# Antibody contacts on a bacterial ketohydroxyglutarate aldolase

This site on bacterial ketohydroxyglutarate aldolase asks an antibody to hold two different surfaces at once. One is a patch of strands and loops that mixes aliphatic, polar and acidic side chains. The other is a proline-rich tail ending in tryptophan.

Target sequence: MASNKKWIVTTSNKDLDEIKKQLDENGFAVNQVMTEIGCISGTASEEVVNKLRTLPGVTDISPDTDINIGPPDSPVTW

Starting antibody Fv: VH: EVQLQQSGPVLVKPGASVKISCKASGYTEDDYILHWVRQSNGKSLEWIGRIDPENGKESYKHNFKDKASLTVDKSSSTAYMELHSLTSEDSAVYYCARGSPSYWGQGTTLTVSS VL: QAVVTQESALTTSPGETVTLTCRSSTGFSITGGNVNWVQEKPDHLFTGLIAGASRLFPGVPARFSGSLIGDKAALTITGAQTEDEAIYFCALKIGFLVVFGGGTKLTVL

Predicted starting complex, target first:
Amino acid sequence: MASNKKWIVTTSNKDLDEIKKQLDENGFAVNQVMTEIGCISGTASEEVVNKLRTLPGVTDISPDTDINIGPPDSPVTW
Amino acid sequence: EVQLQQSGPVLVKPGASVKISCKASGYTEDDYILHWVRQSNGKSLEWIGRIDPENGKESYKHNFKDKASLTVDKSSSTAYMELHSLTSEDSAVYYCARGSPSYWGQGTTLTVSS
Amino acid sequence: QAVVTQESALTTSPGETVTLTCRSSTGFSITGGNVNWVQEKPDHLFTGLIAGASRLFPGVPARFSGSLIGDKAALTITGAQTEDEAIYFCALKIGFLVVFGGGTKLTVL
């Protein structure tokens, strides 16, 4: 199986049901729809995500990975 | 050690644009992401967007993408937020903050009044 | 419905231990790198306390600690002091977005 990763899809509007449908149909396994902030979480291969970045209404697709915190003196930056 | 100094309070009429500055000192050589946040009366904090000072790349919460424009001037270690088409609903205290956001400016009070 | 949920208010007394919690109402996973805590004191004085669930920023008193408990982030003040009366916000990183909780007003009587 291709290596699946966790992703956050950020959208530009309130068409989350349609965007979710398009994600489902294109091999993105939706985990949650966060309507208050217009985001959808889920899993897919990087190849699937690269194609999905061009969907209408999709503003960004970013990895949903743990952020490593550096040495104790280093600040965490988002 | 990191200090963020913001420009002073602003009183404007509806429809105006304003530009708020945020000057960094201390660890000014760092590549920290700079965030902008507002707090309206009786409301929690609202994240507006962020800018990467290294390359100027901007990201916005969807409801602010036409309201706010973020820039940086690396030569003066100063970031700017321009707010457009102001209404009374935009009256708030606006903050710049660096990190996660960990280091905060003192805030800039914006009053939009007829 | 708020994406990030915190207690609206808590009351404690000097010397007591109090724990503030932060949870995603959508079930988004809180990890060691996607949560932080910020303190607001009068007049609009914001100070970062904890980054990445448990790392205290320099200058933050040792009585403050952060942890993950189940699906929640927790901020604990061991031996609260009257100066700890403040509003405490947690924030989550969701994608590139930063989402704040509604804040917990801590009263120390």

Numbering is sequential along each chain and follows no antibody scheme. Initially, both antibody chains surround target Trp78, while the light chain also covers target Ile8, Met34 and Ile37. Each round modifies the reference, meaning the best design so far. All structures and binding effects here are computed and await experimental confirmation.

## Round 1

Between the reference and the variant with heavy-chain p.Ser100Pro and light-chain p.Thr31Asn/p.Phe96Val, the better predicted binder is the variant, by far.

Heavy-chain Pro100 keeps serine's contact with target Trp78 but loses target Val76. Light-chain Asn31 trades packing against target Asp66 for a hydrogen bond to the target Thr65 backbone. The smaller light-chain Val96 still meets target Thr10 and Asp60, and heavy-chain Lys57 gains a salt bridge to that aspartate. Proline may stiffen CDR-H3 and valine may relieve crowding, but their effects cannot be separated. All three substitutions carry forward.

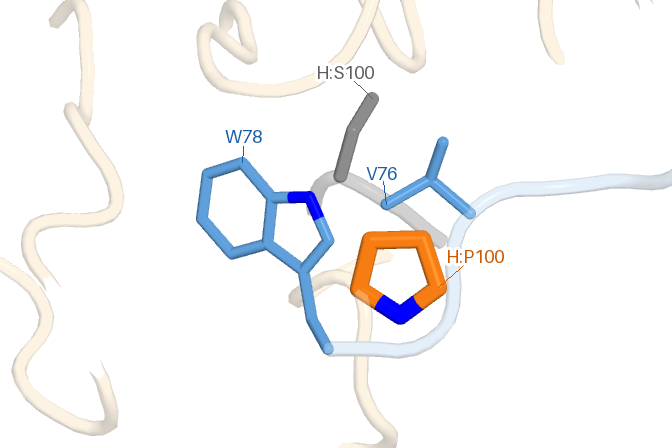
Heavy-chain p.Ser100Pro beside target Val76 and Trp78, with the old side chain gray, the new one orange and target residues blue. Throughout, dashed lines are the polar contacts of just the one model drawn; some don't hold up in repeat predictions, and the text doesn't count them.

## Round 2

Predicted binding after heavy-chain p.Arg50Thr and light-chain p.Ser54Leu/p.Leu97Arg is about unchanged.

Heavy-chain Thr50 loses arginine's hydrogen bond to the target Trp78 backbone. Light-chain Arg97 exchanges packing against target Ile37 and Cys39 for hydrogen bonds to the backbone of target Thr11 and Ile37. Light-chain position 54 stays out of steady contact. Gains and losses may cancel, and the reference is kept.

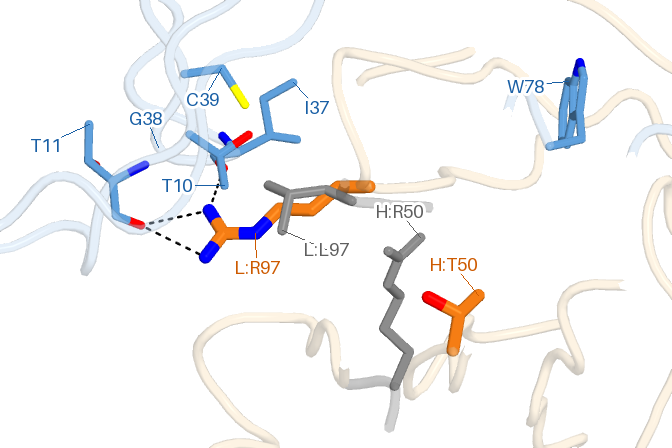
Light-chain p.Leu97Arg and heavy-chain p.Arg50Thr with target Thr11, Ile37, Cys39 and Trp78.

## Round 3

For light-chain p.Asn31Thr/p.Gly95Asn/p.Val96Ile, the computed binding verdict is strongly unfavorable.

Where glycine made only slight contact, light-chain Asn95 hydrogen-bonds to target Thr10, Asp60 and Ser62. However, light-chain Ile96 disengages, light-chain Thr31 loses the bond to target Thr65, and the pose shifts. New hydrogen bonds must repay the cost of displacing water, and these may also disturb the surrounding fit. The reference stays.

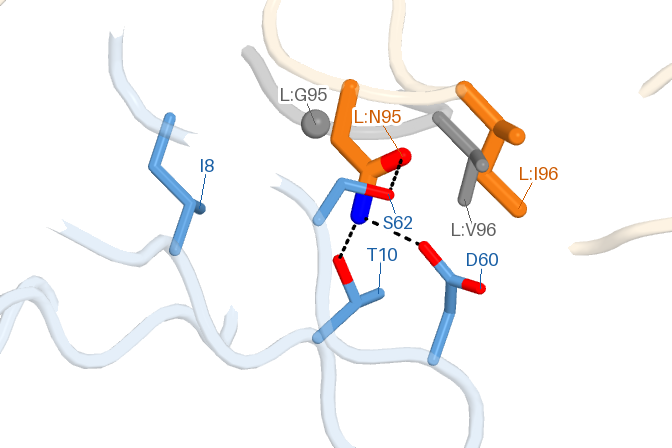
Light-chain p.Gly95Asn/p.Val96Ile with target Ile8, Thr10, Asp60 and Ser62.

## Round 4

Against the reference, light-chain p.Gly32Leu/p.Gly33Ser/p.Ala53Met/p.Leu92Phe is predicted to give a poorer binder.

Light-chain Ser33 loses glycine's backbone hydrogen bond to target Trp78, and the other enlarged side chains gain no firm contact. The antibody also shifts on the target. The CDR-L1 glycines may allow a close approach that side chains hinder. Nothing carries forward.

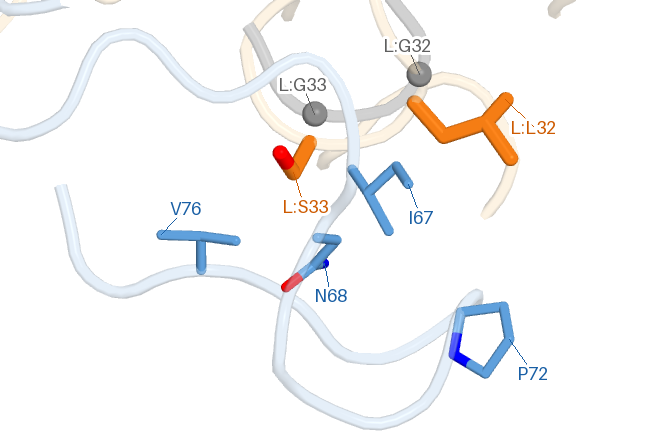
Light-chain p.Gly32Leu/p.Gly33Ser with target Ile67, Asn68, Pro72 and Val76.

## Round 5

Of the reference and the variant with heavy-chain p.Lys57Trp/p.Pro101Leu and light-chain p.Thr26Ser/p.Asn36Asp, the reference is expected to bind better and is retained.

Heavy-chain Trp57 cannot keep the salt bridge to target Asp60, and heavy-chain Leu101 only grazes target Trp78, against which proline packs. Light-chain Asp36 still meets that tryptophan, but a charge in this enclosed spot may be costly. Light-chain Ser26 preserves the backbone bond to target Gln32 and contacts target Met34.

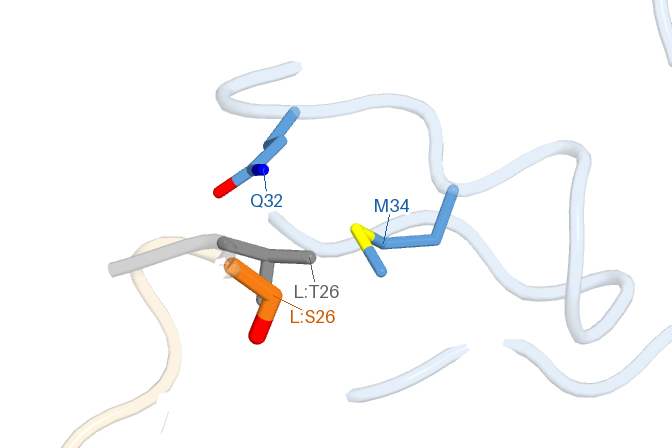
Light-chain p.Thr26Ser with target Gln32 and Met34.

## Round 6

Modelled binding after heavy-chain p.Ile33Glu and light-chain p.Gly32Met/p.Arg55Ile/p.Val96Lys is greatly reduced.

Heavy-chain Glu33 gives up packing against target Trp78, and light-chain Lys96 loses target Thr10. Light-chain position 55 moves from target Pro72 to Ile69, while light-chain Met32 remains peripheral. The pose shifts, and hydrogen bonds to target Trp78 from both chains break. Replacing nonpolar contacts with charged groups plausibly contributes. The variant is dropped.

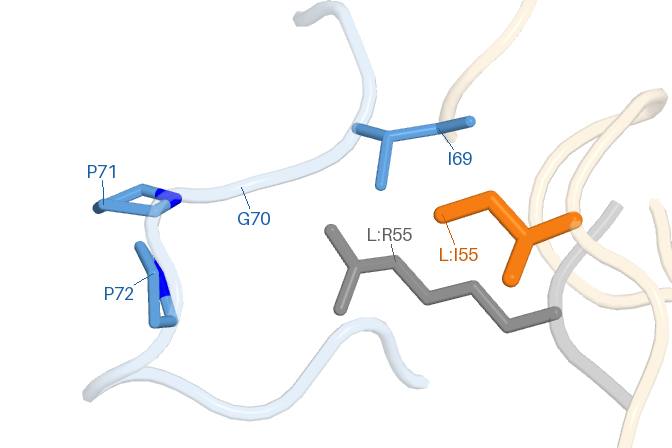
Light-chain p.Arg55Ile with target Ile69, Gly70, Pro71 and Pro72.

## Round 7

For heavy-chain p.Arg50Asp and light-chain p.Phe28Leu/p.Asn36Val/p.Val98Ile, the predicted effect on binding is unfavorable.

Light-chain Leu28 only brushes target Ile8, where phenylalanine packs, although light-chain Val36 and Ile98 both keep contact with target Trp78. Heavy-chain Asp50 loses the bond to that tryptophan's backbone. Round 2 loses the same bond at no net cost, so the new negative charge or thinner packing may matter more. The reference stands.

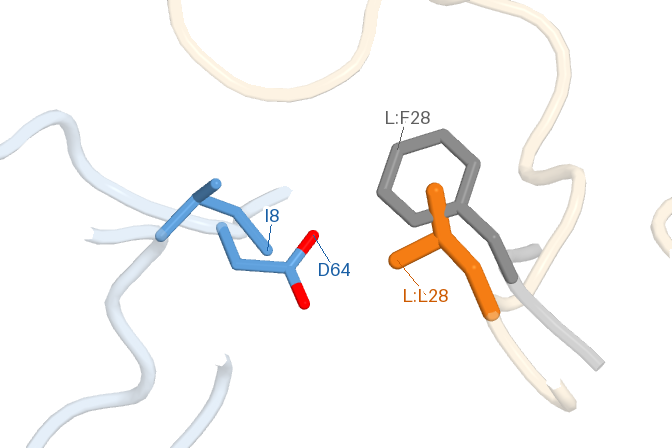
Light-chain p.Phe28Leu with target Ile8 and Asp64.

## Round 8

Relative to the reference, heavy-chain p.Pro101Ala and light-chain p.Gly33Pro/p.Leu92Gly are predicted to weaken binding.

Each removes something from target Trp78: packing by heavy-chain Pro101, a backbone hydrogen bond from light-chain Gly33 and a faint contact from light-chain Leu92. Light-chain Pro33 picks up target Ile69, apparently too little compensation. None is kept.

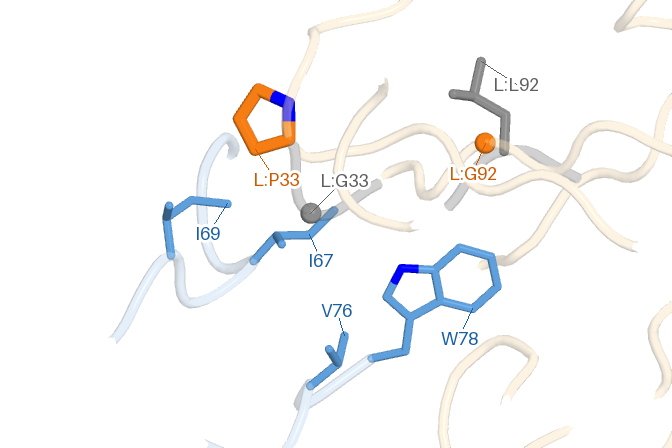
Light-chain p.Gly33Pro/p.Leu92Gly with target Ile67, Ile69, Val76 and Trp78.

## Round 9

Between the reference and the variant with heavy-chain p.Asp31Asn/p.Ile33Phe and light-chain p.Gly27Asn/p.Phe28Ile, the better predicted binder is the variant.

Heavy-chain Asn31 rests against target Pro75, where aspartate has no steady contact, and heavy-chain Phe33 extends packing from target Trp78 to Thr77. Light-chain Asn27 turns a glancing contact into hydrogen bonds with target Asn31 and Gln32. Light-chain Ile28 keeps target Ile8 and adds Met34. Broader coverage of both surfaces probably explains the gain, though no single substitution can be credited. The variant becomes the reference.

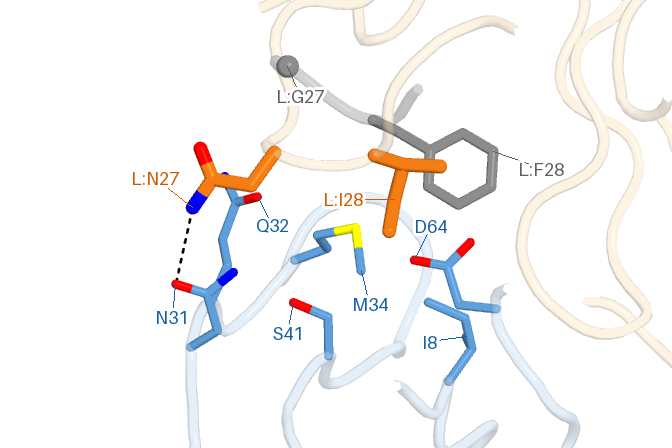
Light-chain p.Gly27Asn/p.Phe28Ile with target Ile8, Asn31, Gln32 and Met34.

## Round 10

Computed binding after heavy-chain p.Pro101Leu and light-chain p.Asn27Gly/p.Asn31Ser/p.Leu56Arg is reduced.

Light-chain Gly27 keeps the backbone bond to target Gln32 but loses the packing there and the bond to target Asn31. Heavy-chain Leu101 packs against target Trp78 this time, yet heavy-chain His35 loses its bond to that residue. Light-chain Arg56 stays marginal. These losses seem to outweigh new bonds, including one from light-chain Ser31 to target Asp66. The reference remains.

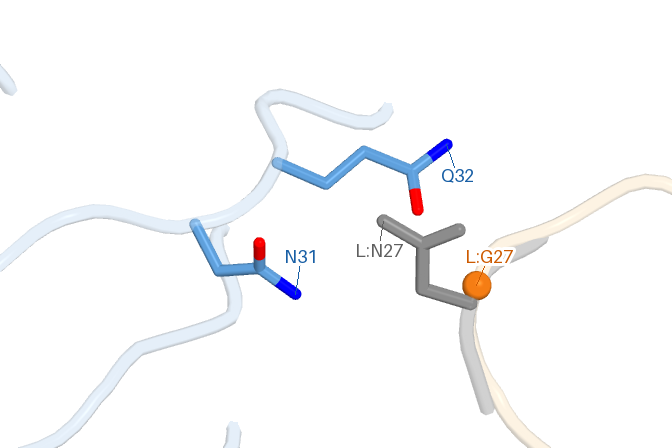
Light-chain p.Asn27Gly with target Asn31 and Gln32.

## Round 11

For light-chain p.Gly32Lys/p.Val35Thr/p.Ile94Gly/p.Gly95Asn, the modelled binding verdict is strongly unfavorable.

The variant cannot be placed reliably, so its contacts are unknown. In the reference, light-chain Ile94 lies against target Met34 and Ile37, while the other three positions make slight contact. Glycine would remove that hydrophobic packing, one plausible cause. The substitutions are discarded.

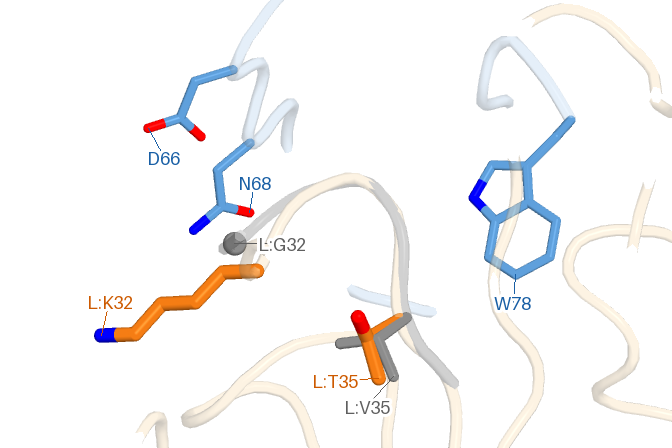
Light-chain p.Gly32Lys/p.Val35Thr overlaid on the reference pose, with target Asp66, Asn68 and Trp78.

## Round 12

Against the reference, heavy-chain p.Arg98Lys and light-chain p.Leu56Asp/p.Val96His are predicted to give a much poorer binder.

Light-chain His96 hydrogen-bonds to target Asp60 and Ser62 but loses valine's packing against target Thr10. The other two positions lose faint contacts with the tail, and heavy-chain Asn31 and Tyr32 release target Pro75. The lost packing may outweigh the polar gains, although the contacts do not readily explain so large a drop. The reference is unchanged.

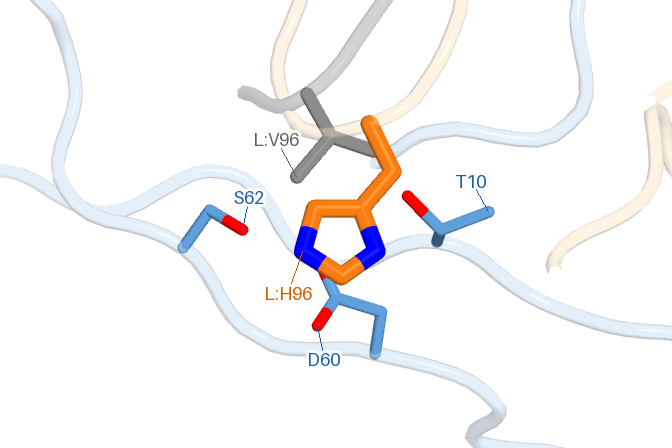
Light-chain p.Val96His with target Thr10, Asp60 and Ser62.

## Round 13

Of the reference and the variant with heavy-chain p.Tyr32Leu and light-chain p.Ile28Gly/p.Leu56Lys/p.Leu97Tyr, the reference is expected to bind far better and is kept.

No dependable pose emerges, leaving only the old contacts as evidence. Heavy-chain Tyr32 holds target Asp73 through Pro75, light-chain Ile28 covers target Ile8 and Met34, and light-chain Leu97 fits against target Thr10, Ile37 and Cys39. Changing them together probably disrupts the fit on both surfaces.

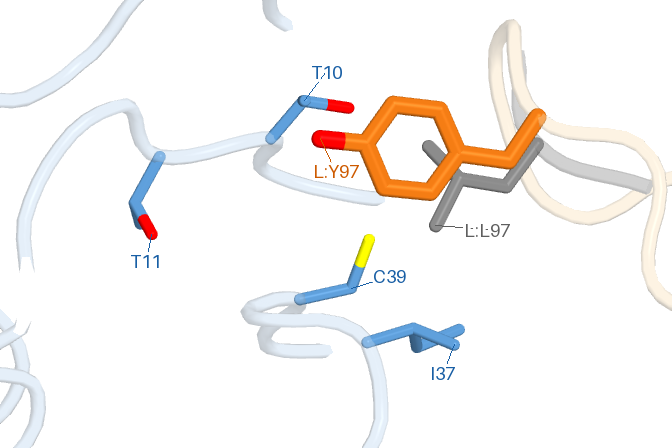
Light-chain p.Leu97Tyr with target Thr10, Thr11, Ile37 and Cys39.

## Round 14

Predicted binding after light-chain p.Gly33Pro/p.Asn36Ile/p.Arg55Pro is reduced.

In the reference, light-chain Arg55 hydrogen-bonds to target Asn68, Ile69 and Gly70 and lies against target Pro72. Proline retains none of this. Light-chain Pro33, which lacks an amide hydrogen, loses the backbone bond to target Ile67 but keeps one to Trp78. Light-chain Ile36 also keeps its contact with target Trp78, so the cost probably arises earlier in the tail. The variant is set aside.

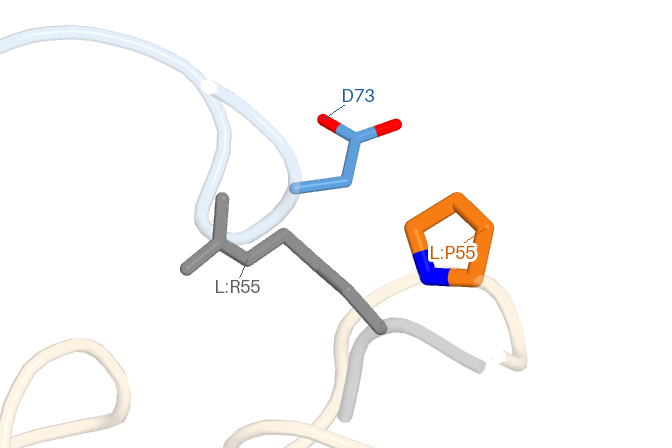
Light-chain p.Arg55Pro near target Asp73, with the reference overlaid on the variant's pose.

## Round 15

For heavy-chain p.Phe33Val and light-chain p.Pro58Lys/p.Lys93Trp/p.Ile94Phe, the computed effect on binding is strongly unfavorable.

Heavy-chain Val33 and light-chain Trp93 both leave target Trp78 and lie near target Asp73, which light-chain Lys58 no longer contacts. Light-chain Phe94 keeps target Ile37 but loses Met34. Shrinking one wall of the tryptophan pocket while enlarging another likely spoils its shape. Nothing is adopted.

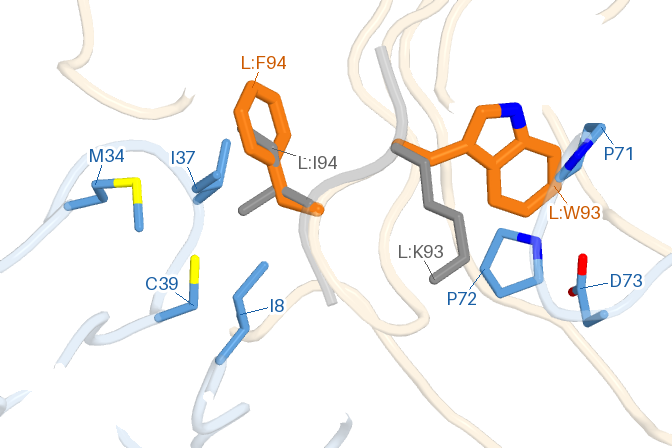
Light-chain p.Lys93Trp/p.Ile94Phe with target Met34, Ile37, Pro72 and Asp73.

## Round 16

Compared with the reference, light-chain p.Phe57Leu/p.Gly95Thr/p.Val96Asp/p.Leu97Tyr is predicted to leave a far weaker binder.

Its pose is too uncertain to interpret. In the reference, light-chain Phe57 meets target Pro72, and light-chain Val96 and Leu97 cover target Thr10, Ile37, Cys39 and Asp60. The new aspartate could repel target Asp60, while threonine and tyrosine may crowd CDR-L3. The reference stays.

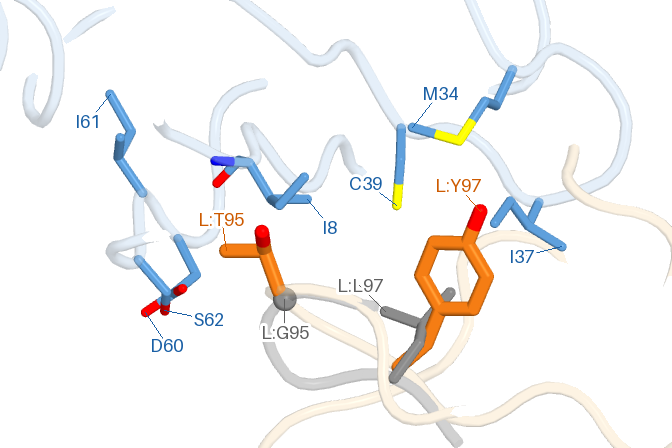
Light-chain p.Gly95Thr/p.Leu97Tyr overlaid on the reference pose, with target Ile8, Ile37, Cys39 and Ser62.

## The resulting design

The best design overall is the round 9 variant, carrying heavy-chain p.Asp31Asn/p.Ile33Phe/p.Ser100Pro and light-chain p.Gly27Asn/p.Phe28Ile/p.Thr31Asn/p.Phe96Val. It is predicted to bind far better than the starting antibody, with moderate confidence in the modelled interface.

Final sequence: VH: EVQLQQSGPVLVKPGASVKISCKASGYTEDNYFLHWVRQSNGKSLEWIGRIDPENGKESYKHNFKDKASLTVDKSSSTAYMELHSLTSEDSAVYYCARGPPSYWGQGTTLTVSS VL: QAVVTQESALTTSPGETVTLTCRSSTNISINGGNVNWVQEKPDHLFTGLIAGASRLFPGVPARFSGSLIGDKAALTITGAQTEDEAIYFCALKIGVLVVFGGGTKLTVL

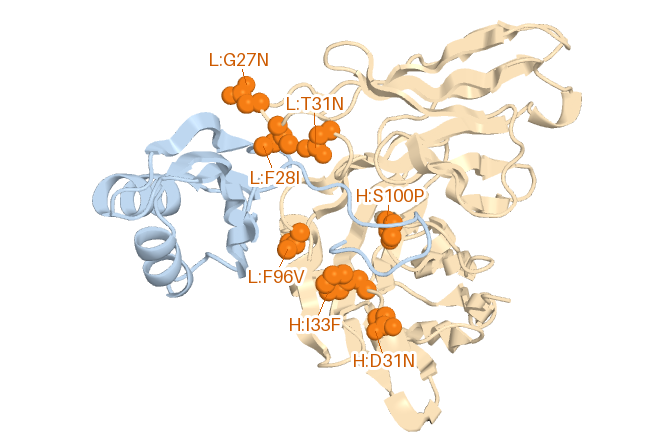
The final complex, with the target pale blue, the antibody pale orange and side chains that differ from the start as orange spheres.

## What the predictions favor

Because substitutions come in groups, preferences at single positions are inferences.

Around target Trp78, the predictions favor a close-fitting pocket built from the rings of heavy-chain Phe33, Pro100 and Pro101, together with light-chain Asn36, Lys93 and Val98. Heavy-chain His35 and the light-chain Gly33 backbone supply hydrogen bonds. The preceding tail suits side chains that both pack and donate hydrogen bonds to exposed backbone, as heavy-chain Tyr32 and light-chain Arg55 do.

Across target Ile8, Thr10, Met34, Ile37 and Cys39, the favored side chains are branched and aliphatic: light-chain Ile28, Ile94, Val96 and Leu97. A small amide, light-chain Asn27, suits the polar edge.

The predictions argue against adding acidic groups around target Trp78, resizing the walls of its pocket, replacing light-chain Gly32, Gly33 or Gly95, and giving up nonpolar packing at light-chain position 96 to gain hydrogen bonds.